# Designing a minibinder against SycN

The target is SycN, a type III secretion chaperone from Thalassospira.

Target sequence: MVVNWIEETLKRFGEEIGIENLGLSELADGRNGLVLDFDDGERSVCFEQAGDDLLVYLSRHIQHVDDAKLAEALSFGNYKNTRTAGIQAALRGENTLVFLTRISAAQVSHIKLEQSLELLQSAHEALDGR

Starting binder sequence: STKRIYIEITFIGGLAINYVGDDDVQVMASIDDDGYIQLYILLNGKLYHVEISLDDIDEDTNTIEVELDGVIFVFTFKNV

Folding the sequences together gives this model.
Amino acid sequence: MVVNWIEETLKRFGEEIGIENLGLSELADGRNGLVLDFDDGERSVCFEQAGDDLLVYLSRHIQHVDDAKLAEALSFGNYKNTRTAGIQAALRGENTLVFLTRISAAQVSHIKLEQSLELLQSAHEALDGR
Amino acid sequence: STKRIYIEITFIGGLAINYVGDDDVQVMASIDDDGYIQLYILLNGKLYHVEISLDDIDEDTNTIEVELDGVIFVFTFKNV
Repeated sequence: MVVNWIEETLKRFGEEIGIENLGLSELADGRNGLVLDFDDGERSVCFEQAGDDLLVYLSRHIQHVDDAKLAEALSFGNYKNTRTAGIQAALRGENTLVFLTRISAAQVSHIKLEQSLELLQSAHEALDGR
Repeated sequence: STKRIYIEITFIGGLAINYVGDDDVQVMASIDDDGYIQLYILLNGKLYHVEISLDDIDEDTNTIEVELDGVIFVFTFKNV
């Protein structure tokens, strides 16, 4: 039996950002997830339960995608500075860059979620400074 | 001998998520509106961009081989 802290963790996260009863729900394609849009859709935070893991995504629209930026984004995933779930770079469509990480449902907590989001945000900010 | 690298790419919600691969290689992918996968492969500090038609993926194994700089990549795609 796997202890599942996802519901409590997301509810607490929602309270900190002003959203009551935040939680995962069934998306149109059947996935169990949640999408939060910020800054008029320029940034999104997404959560998805994939088996025993919580996937945490932070995405941004990029005005100009070039090879140097993509190579740098990929290099973040090659750098071993996190636990087993590491950061992975992904691309949605042509112009949305995503960094994501994975948290075991048994290990998810308010602190772990905040640390994960801060790390993903730092990756995006490092690319902006280029 | 020719090095072979096996990489599994799973598309979840339109995102390519690499669950199994080689620590020396990083990959990201997207599927465009025309049915092509755009692969970006960082190998030895150099970025390669490869376009793959979904029609070229082996229907029996869900794989395709891509040779770059003397290395053969065997990509397996899930949830395409």

All structures here are modelled, and every statement about binding is a prediction drawn from them, not a measurement.

1. What happens when binder Asn18, in strand 2, changes to Ala and Ser30, in strand 3, to Tyr? The predicted effect is positive, and both mutations are carried forward. Ser30 only grazes target Leu91 and Gly93, whereas the tyrosine ring rests against them and reaches Glu94. A backbone hydrogen bond to target Gln88 shifts from binder Ala16 to Ala18. The ring's broader surface may help, but neither mutation is tested alone.

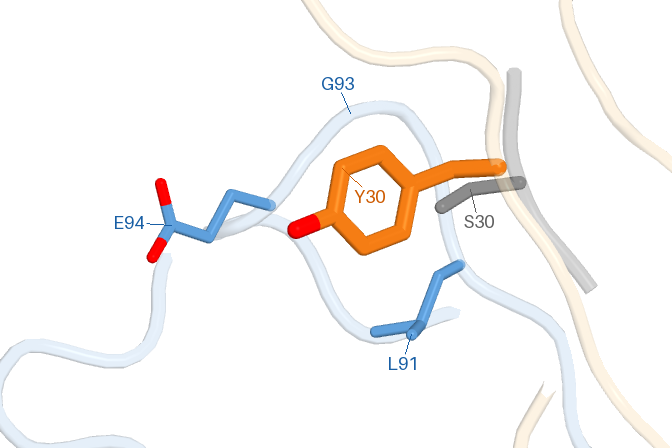
Ser30 to Tyr beside target Leu91, Gly93 and Glu94, with the old side chain gray, the new one orange and target residues blue. Only one of the repeated predictions is pictured each time, with dashes for its possible hydrogen bonds; a bond that most other predictions lack is treated as absent in the text.

2. How does the binder fare with Asp23 to Trp, in a loop, and Tyr30 to Asn? Predicted affinity is lower than for the best design so far. Trp23 lies against target Tyr79, as the aspartate does. Asn30 hydrogen-bonds to the backbone of target Gly93 but gives up Leu91 and Glu94, a trade that may not repay the lost packing.

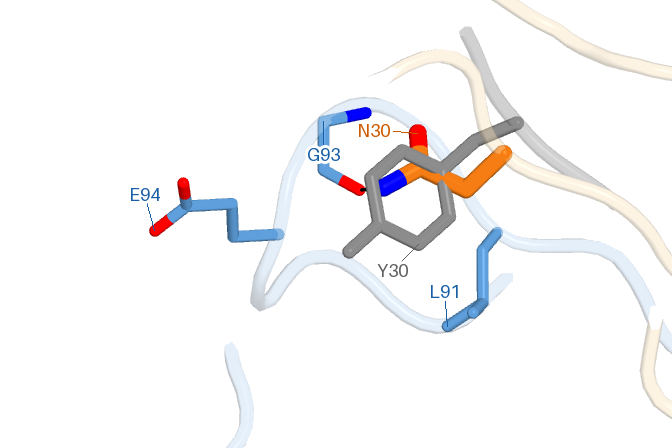
Tyr30 to Asn, with target Leu91, Gly93 and Glu94.

3. What follows from binder Ala18 to Leu and, in strand 4, Leu42 to Phe? The calculation disfavors this variant. Leu18 touches target Gln88, and its backbone hydrogen bond moves to Arg102. Phe42 meets the same target helix residues as the leucine, Ala71, Leu74 and Ser75, so its extra bulk finds no new partner. Binder Asp23 also loses target Tyr79.

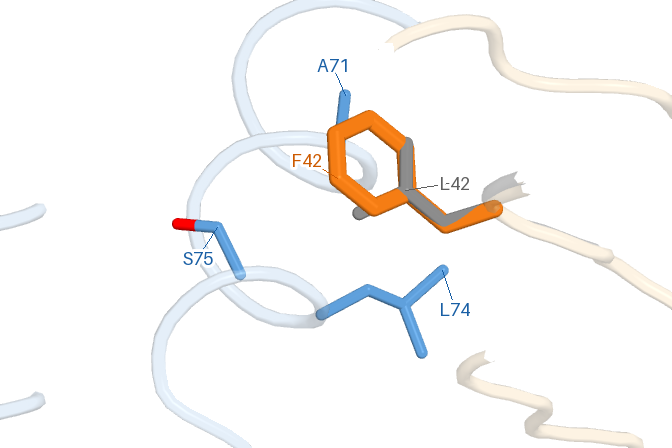
Leu42 to Phe, with target Ala71, Leu74 and Ser75.

4. What do binder Ala29 to Val, in strand 3, and Tyr40 to Trp, in strand 4, bring? Predicted affinity is far lower. Position 29 still only brushes target Leu91, and Trp40 keeps the tyrosine's contacts with Leu70 and Leu91. Binder Leu15 loses target Leu91, and binder Gln26 loses target Asn78. The larger side chains may unsettle the fit, though these changes hardly explain so large a drop.

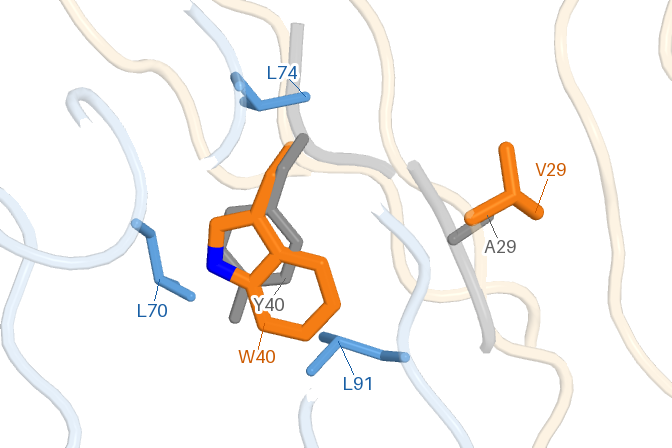
Tyr40 to Trp and Ala29 to Val, with target Leu70, Leu74 and Leu91.

5. How does binder Ala16 to Val, in strand 2, combine with Leu42 to Ile? The predicted effect is strongly negative, and the model cannot place the binder reliably. Beforehand, Ala16 skims target Ala90 and Leu91, while Leu42 sits against Ala71, Leu74 and Ser75. Both replacements branch close to the backbone, which might spoil the fit, but there is no dependable structure to check.

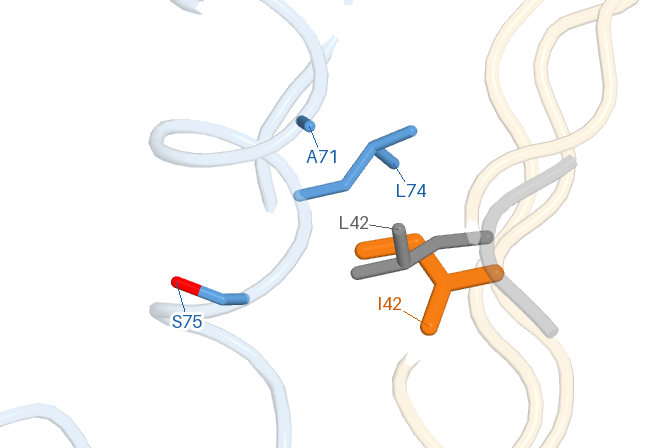
Leu42 to Ile, with target Ala71, Leu74 and Ser75.

6. What if binder Leu15, in strand 2, changes to Glu and Tyr30 to Ile? This pair is heavily disfavored by the calculation, which finds no trustworthy arrangement of the complex. In the best design so far, Leu15 nestles among target Tyr57, Ala90, Leu91, Arg92 and Val98. Putting a charge on this largely nonpolar patch is plausibly costly, though removing the Tyr30 ring may contribute.

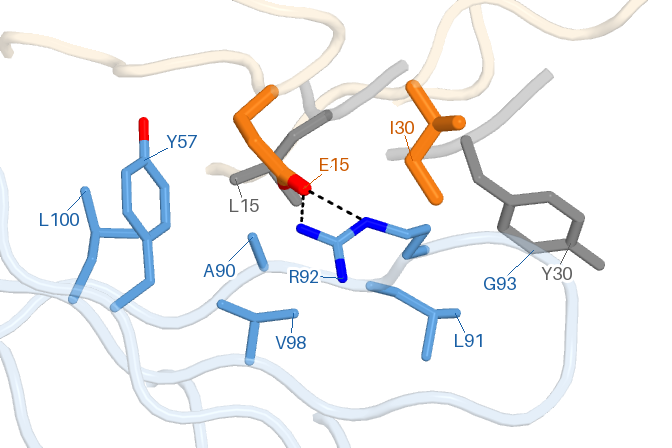
Leu15 to Glu and Tyr30 to Ile, with target residues including Tyr57, Leu91, Arg92, Gly93 and Val98.

7. What comes of binder Ala16 to Phe with Leu43 to Arg, in strand 4? Predicted affinity is higher, and this variant becomes the best design so far. Phe16 scarcely reaches target Ala90, and position 43 has no lasting target contact before or after. Binder Ile17 picks up target Leu100, while binder Leu15 loses Ala90 and Leu91. The contacts do not explain the gain, which may be indirect.

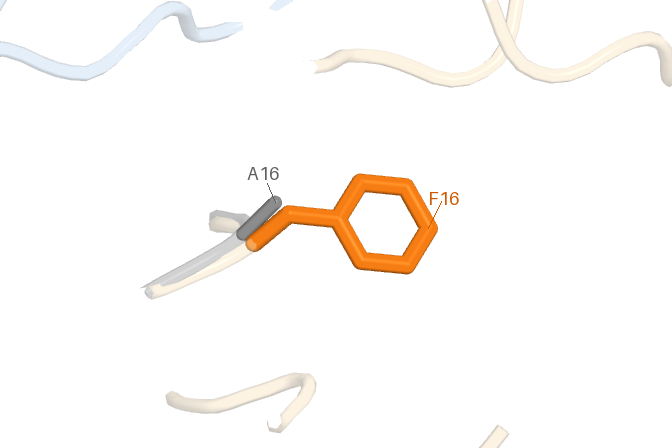
Ala16 to Phe, with no target residue close enough to be drawn.

8. Where do binder Ile12 to Thr, in strand 1, and Tyr30 to Ser lead? Predicted affinity is about the same, and neither is kept. Position 12 stays at the fringe of target Arg31, Glu48 and Tyr57. Ser30 loses target Glu94 but touches Leu91 and Gly93 and hydrogen-bonds to the Gly93 backbone. A ring at position 30 therefore seems dispensable in this setting.

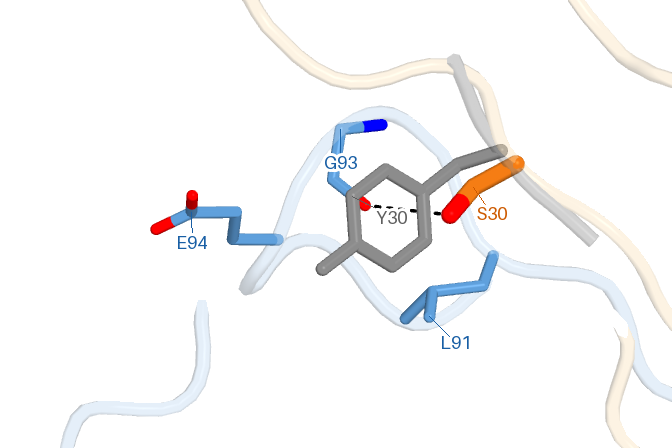
Tyr30 to Ser, with target Leu91, Gly93 and Glu94.

9. What is the effect of binder Leu15 to Gly and, in strand 3, Gln26 to Leu? The calculation strongly disfavors them. Glycine has no side chain to cover target Tyr57, Arg92 and Val98. Leu26 keeps target Leu74 and Asn78 but loses Gly77. Binder Ala18 also loses its hydrogen bond to Gln88, and Leu47 its contact with target Ala71. Vacating the Leu15 site is a likely cause, though not an isolated one.

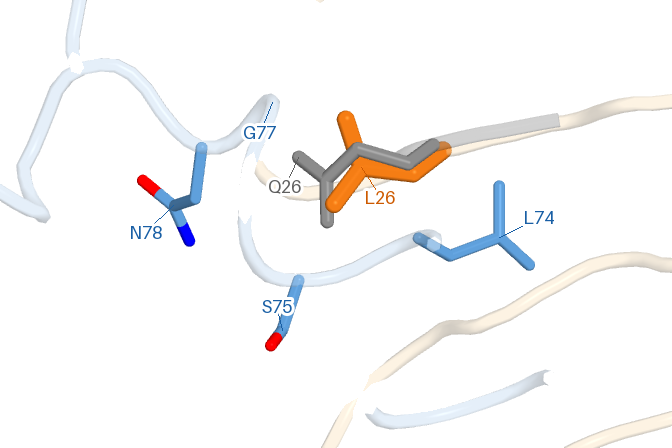
Gln26 to Leu, with target Leu74, Ser75, Gly77 and Asn78.

10. How does the binder respond to Tyr19 to Arg, in strand 2, and Asp23 to Pro? The predicted effect is positive, so both join the best design so far. Neither residue at position 19 holds a steady target contact, and Pro23 leans on target Tyr79 as the aspartate does. Proline may stiffen the loop and suit an aromatic neighbor, but the contacts alone do not account for the improvement.

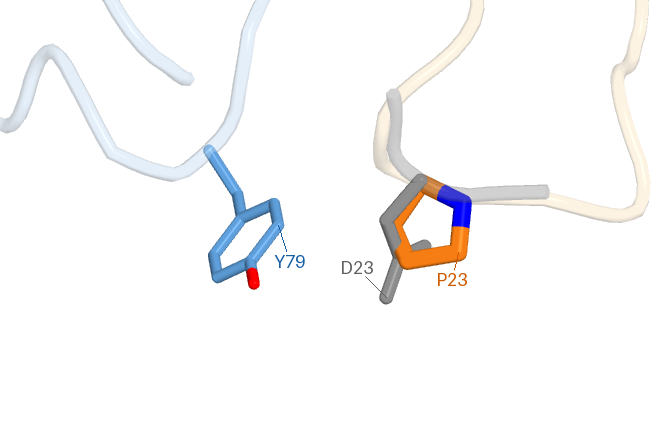
Asp23 to Pro, with target Tyr79.

11. What results from binder Ala18 to Met and Tyr40 to Phe? The predicted effect is neutral, and the design stays as it is. Met18 retains the hydrogen bond to target Gln88, which uses the backbone and needs no particular side chain. Phe40 still covers target Leu70 and Leu91, suggesting that the ring matters more than the hydroxyl.

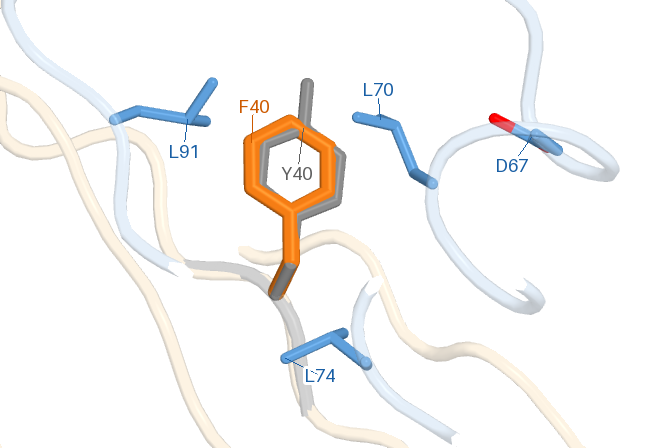
Tyr40 to Phe, with target Asp67, Leu70, Leu74 and Leu91.

12. What about binder Leu15 to Trp together with Ala29 to Val? Predicted affinity falls sharply. Trp15 keeps target Tyr57, Arg92 and Val98 and adds Ser59 and Leu91, but binder Tyr40 loses Leu91. The large ring may disturb the neighboring packing despite touching more. Val29, again only brushing Leu91, also appears in the strongly disfavored variant 4 and could be responsible.

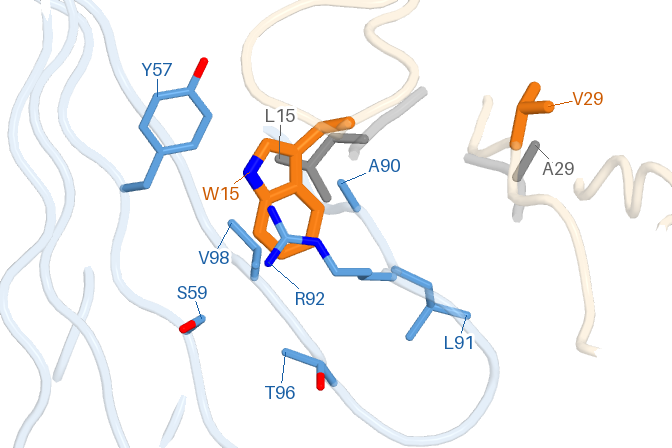
Leu15 to Trp and Ala29 to Val, with target residues including Tyr57, Ser59, Leu91, Arg92 and Val98.

13. How do binder Asp24 to Glu, in a loop, and Met28 to Val, in strand 3, turn out? They are disfavored by the calculation. Glu24 preserves the salt bridge to target Lys80 and adds packing and a hydrogen bond with Tyr79. Val28 meets the same target residues as methionine, Leu70, Leu74, Ala89, Ala90 and Leu91, but binder Tyr40 loses Leu91. The shorter side chain may fill this hydrophobic site less well.

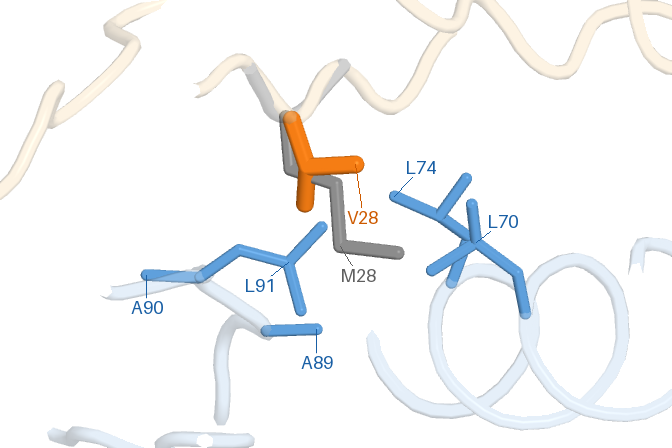
Met28 to Val, with target Leu70, Leu74, Ala89, Ala90 and Leu91.

14. What does binder Met28 to Glu do alongside Tyr40 to Trp? The predicted effect is severely negative, with no credible placement of the binder. The original residues share target Leu70 and Leu91, and a carboxylate would probably be costly to bury there. Trp40 is also present in variant 4, so the charge may not be the only problem.

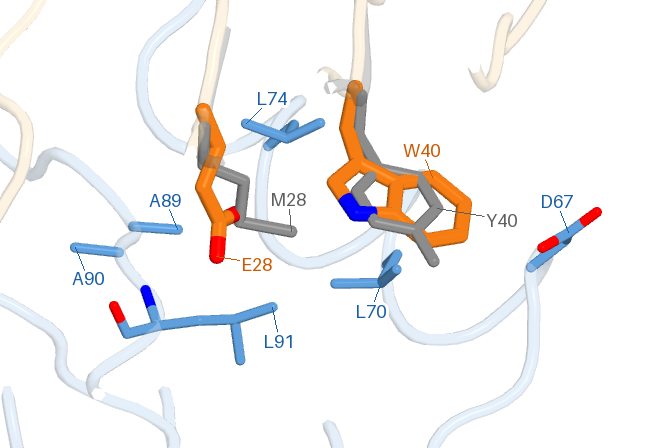
Met28 to Glu and Tyr40 to Trp, with target residues including Leu70, Leu74, Ala89 and Leu91.

15. What happens with binder Gly13 to Glu, in a loop, and Tyr30 to His? Predicted affinity is lower. His30 keeps the tyrosine's partners and adds a hydrogen bond to the backbone of target Gly93. However, Glu13 puts a negative charge near target Asp29, which the glycine only grazes, and binder Asp32 comes close to target Glu94. Repulsion may outweigh the new bond.

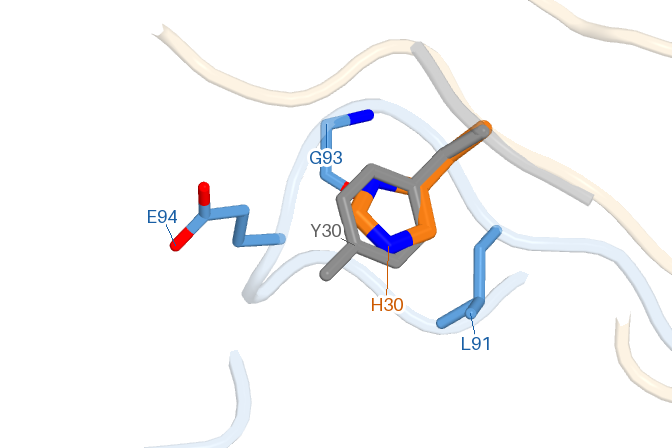
Tyr30 to His, with target Leu91, Gly93 and Glu94.

16. How does binder Ile17 to Leu, in strand 2, pair with Met28 to Ile? The predicted effect is negative. Leu17 still touches target Leu100, but Ile28 no longer reaches Leu70. Binder Tyr40 loses target Leu91, and binder Asp33 approaches the like-charged target Glu94. As with valine, a branched residue at 28 may fit less well than flexible methionine.

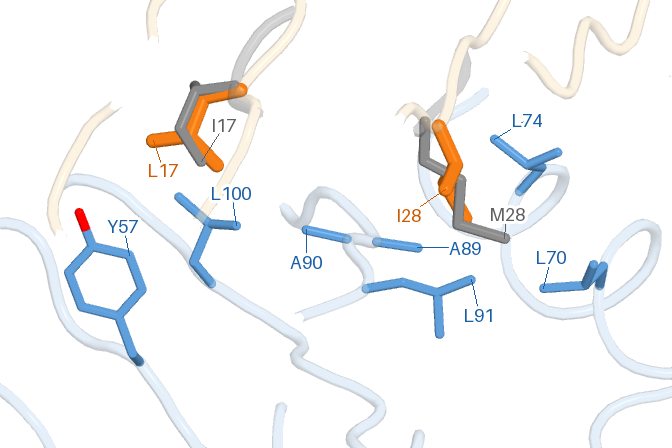
Met28 to Ile and Ile17 to Leu, with target residues including Leu70, Leu74, Leu91 and Leu100.

17. What follows from binder Met28 to Phe and, in strand 5, Leu47 to Phe? The calculation disfavors this variant by a wide margin. Phe28 keeps methionine's partners, while Phe47 extends from target Asp67 and Ala71 onto Leu70 and Leu74. Binder Tyr40 loses target Leu91, and the salt bridge from Asp24 to target Lys80 disappears. The added rings may crowd the same stretch of target helix.

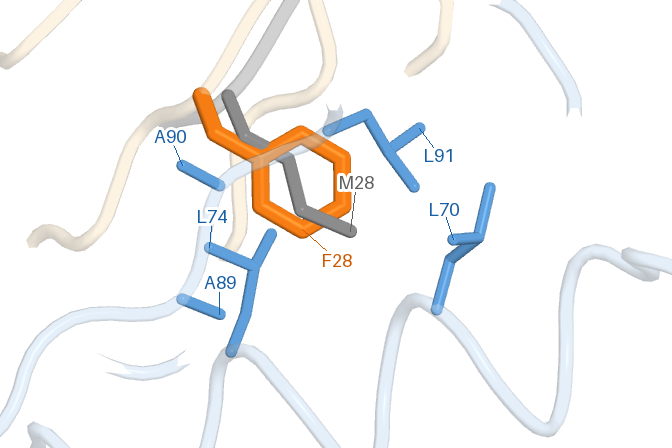
Met28 to Phe, with target Leu70, Leu74, Ala89, Ala90 and Leu91.

18. What do binder Ile17 to Val and Pro23 to Lys bring? Predicted affinity is essentially unchanged, and neither is carried forward. The shorter Val17 only skims target Gln88 and Leu100, while Lys23 maintains contact with Tyr79. The salt bridge to target Lys80 is lost, but binder Gly13 gains a backbone hydrogen bond to target Arg92, which may compensate.

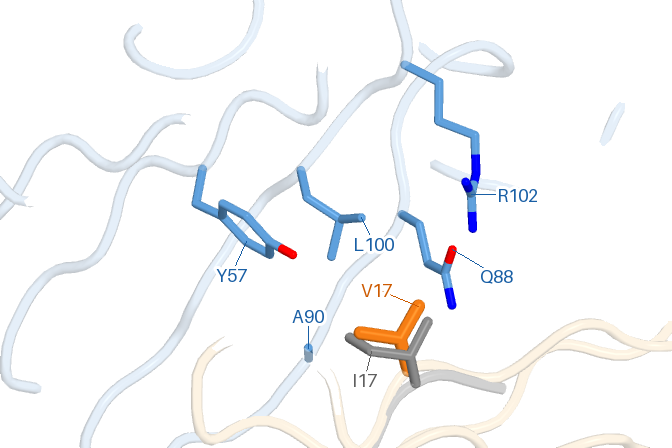
Ile17 to Val, with target Tyr57, Gln88, Ala90, Leu100 and Arg102.

The best design overall is variant 10, with a confidently modelled interface and much higher predicted affinity than the start. It carries Ala16 to Phe, Asn18 to Ala, Tyr19 to Arg, Asp23 to Pro, Ser30 to Tyr and Leu43 to Arg.

Final binder sequence: STKRIYIEITFIGGLFIARVGDPDVQVMAYIDDDGYIQLYILRNGKLYHVEISLDDIDEDTNTIEVELDGVIFVFTFKNV

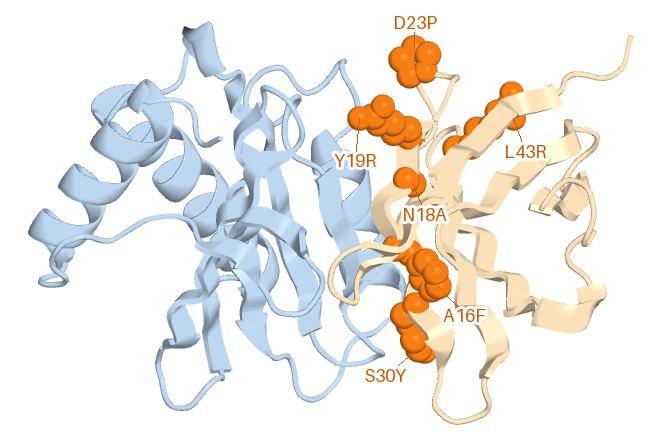
The final complex, with the target pale blue, the binder pale orange and side chains that differ from the start as orange spheres.

What does SycN want from a binder? The predictions favor moderately sized hydrophobic side chains across its helix and strands, although paired mutations leave each individual preference an inference. On the binder, that means Leu15 against target Tyr57, Arg92 and Val98, and flexible Met28 among target Leu70, Leu74 and Ala89 to Leu91. Binder position 40 suits Tyr or Phe over target Leu70 and Leu91, with Leu42 and Leu47 along the helix around target Ala71.

The edges appear more forgiving. Binder Gln26 lies by target Gly77 and Asn78, and Asp24 pairs with target Lys80. Binder position 18 accepts Ala or Met while its backbone bonds to target Gln88, position 23 accepts Pro or Lys beside target Tyr79, and position 30 accepts Tyr or Ser by target Gly93.

The calculations disfavor variants with Glu, Gly or Trp at binder position 15, any tested replacement of Met28 or Leu42, Val at 29, Trp at 40, Phe at 47, or an acidic residue near target Asp29. They favor keeping the existing hydrophobic fit over simply adding bulk or contacts.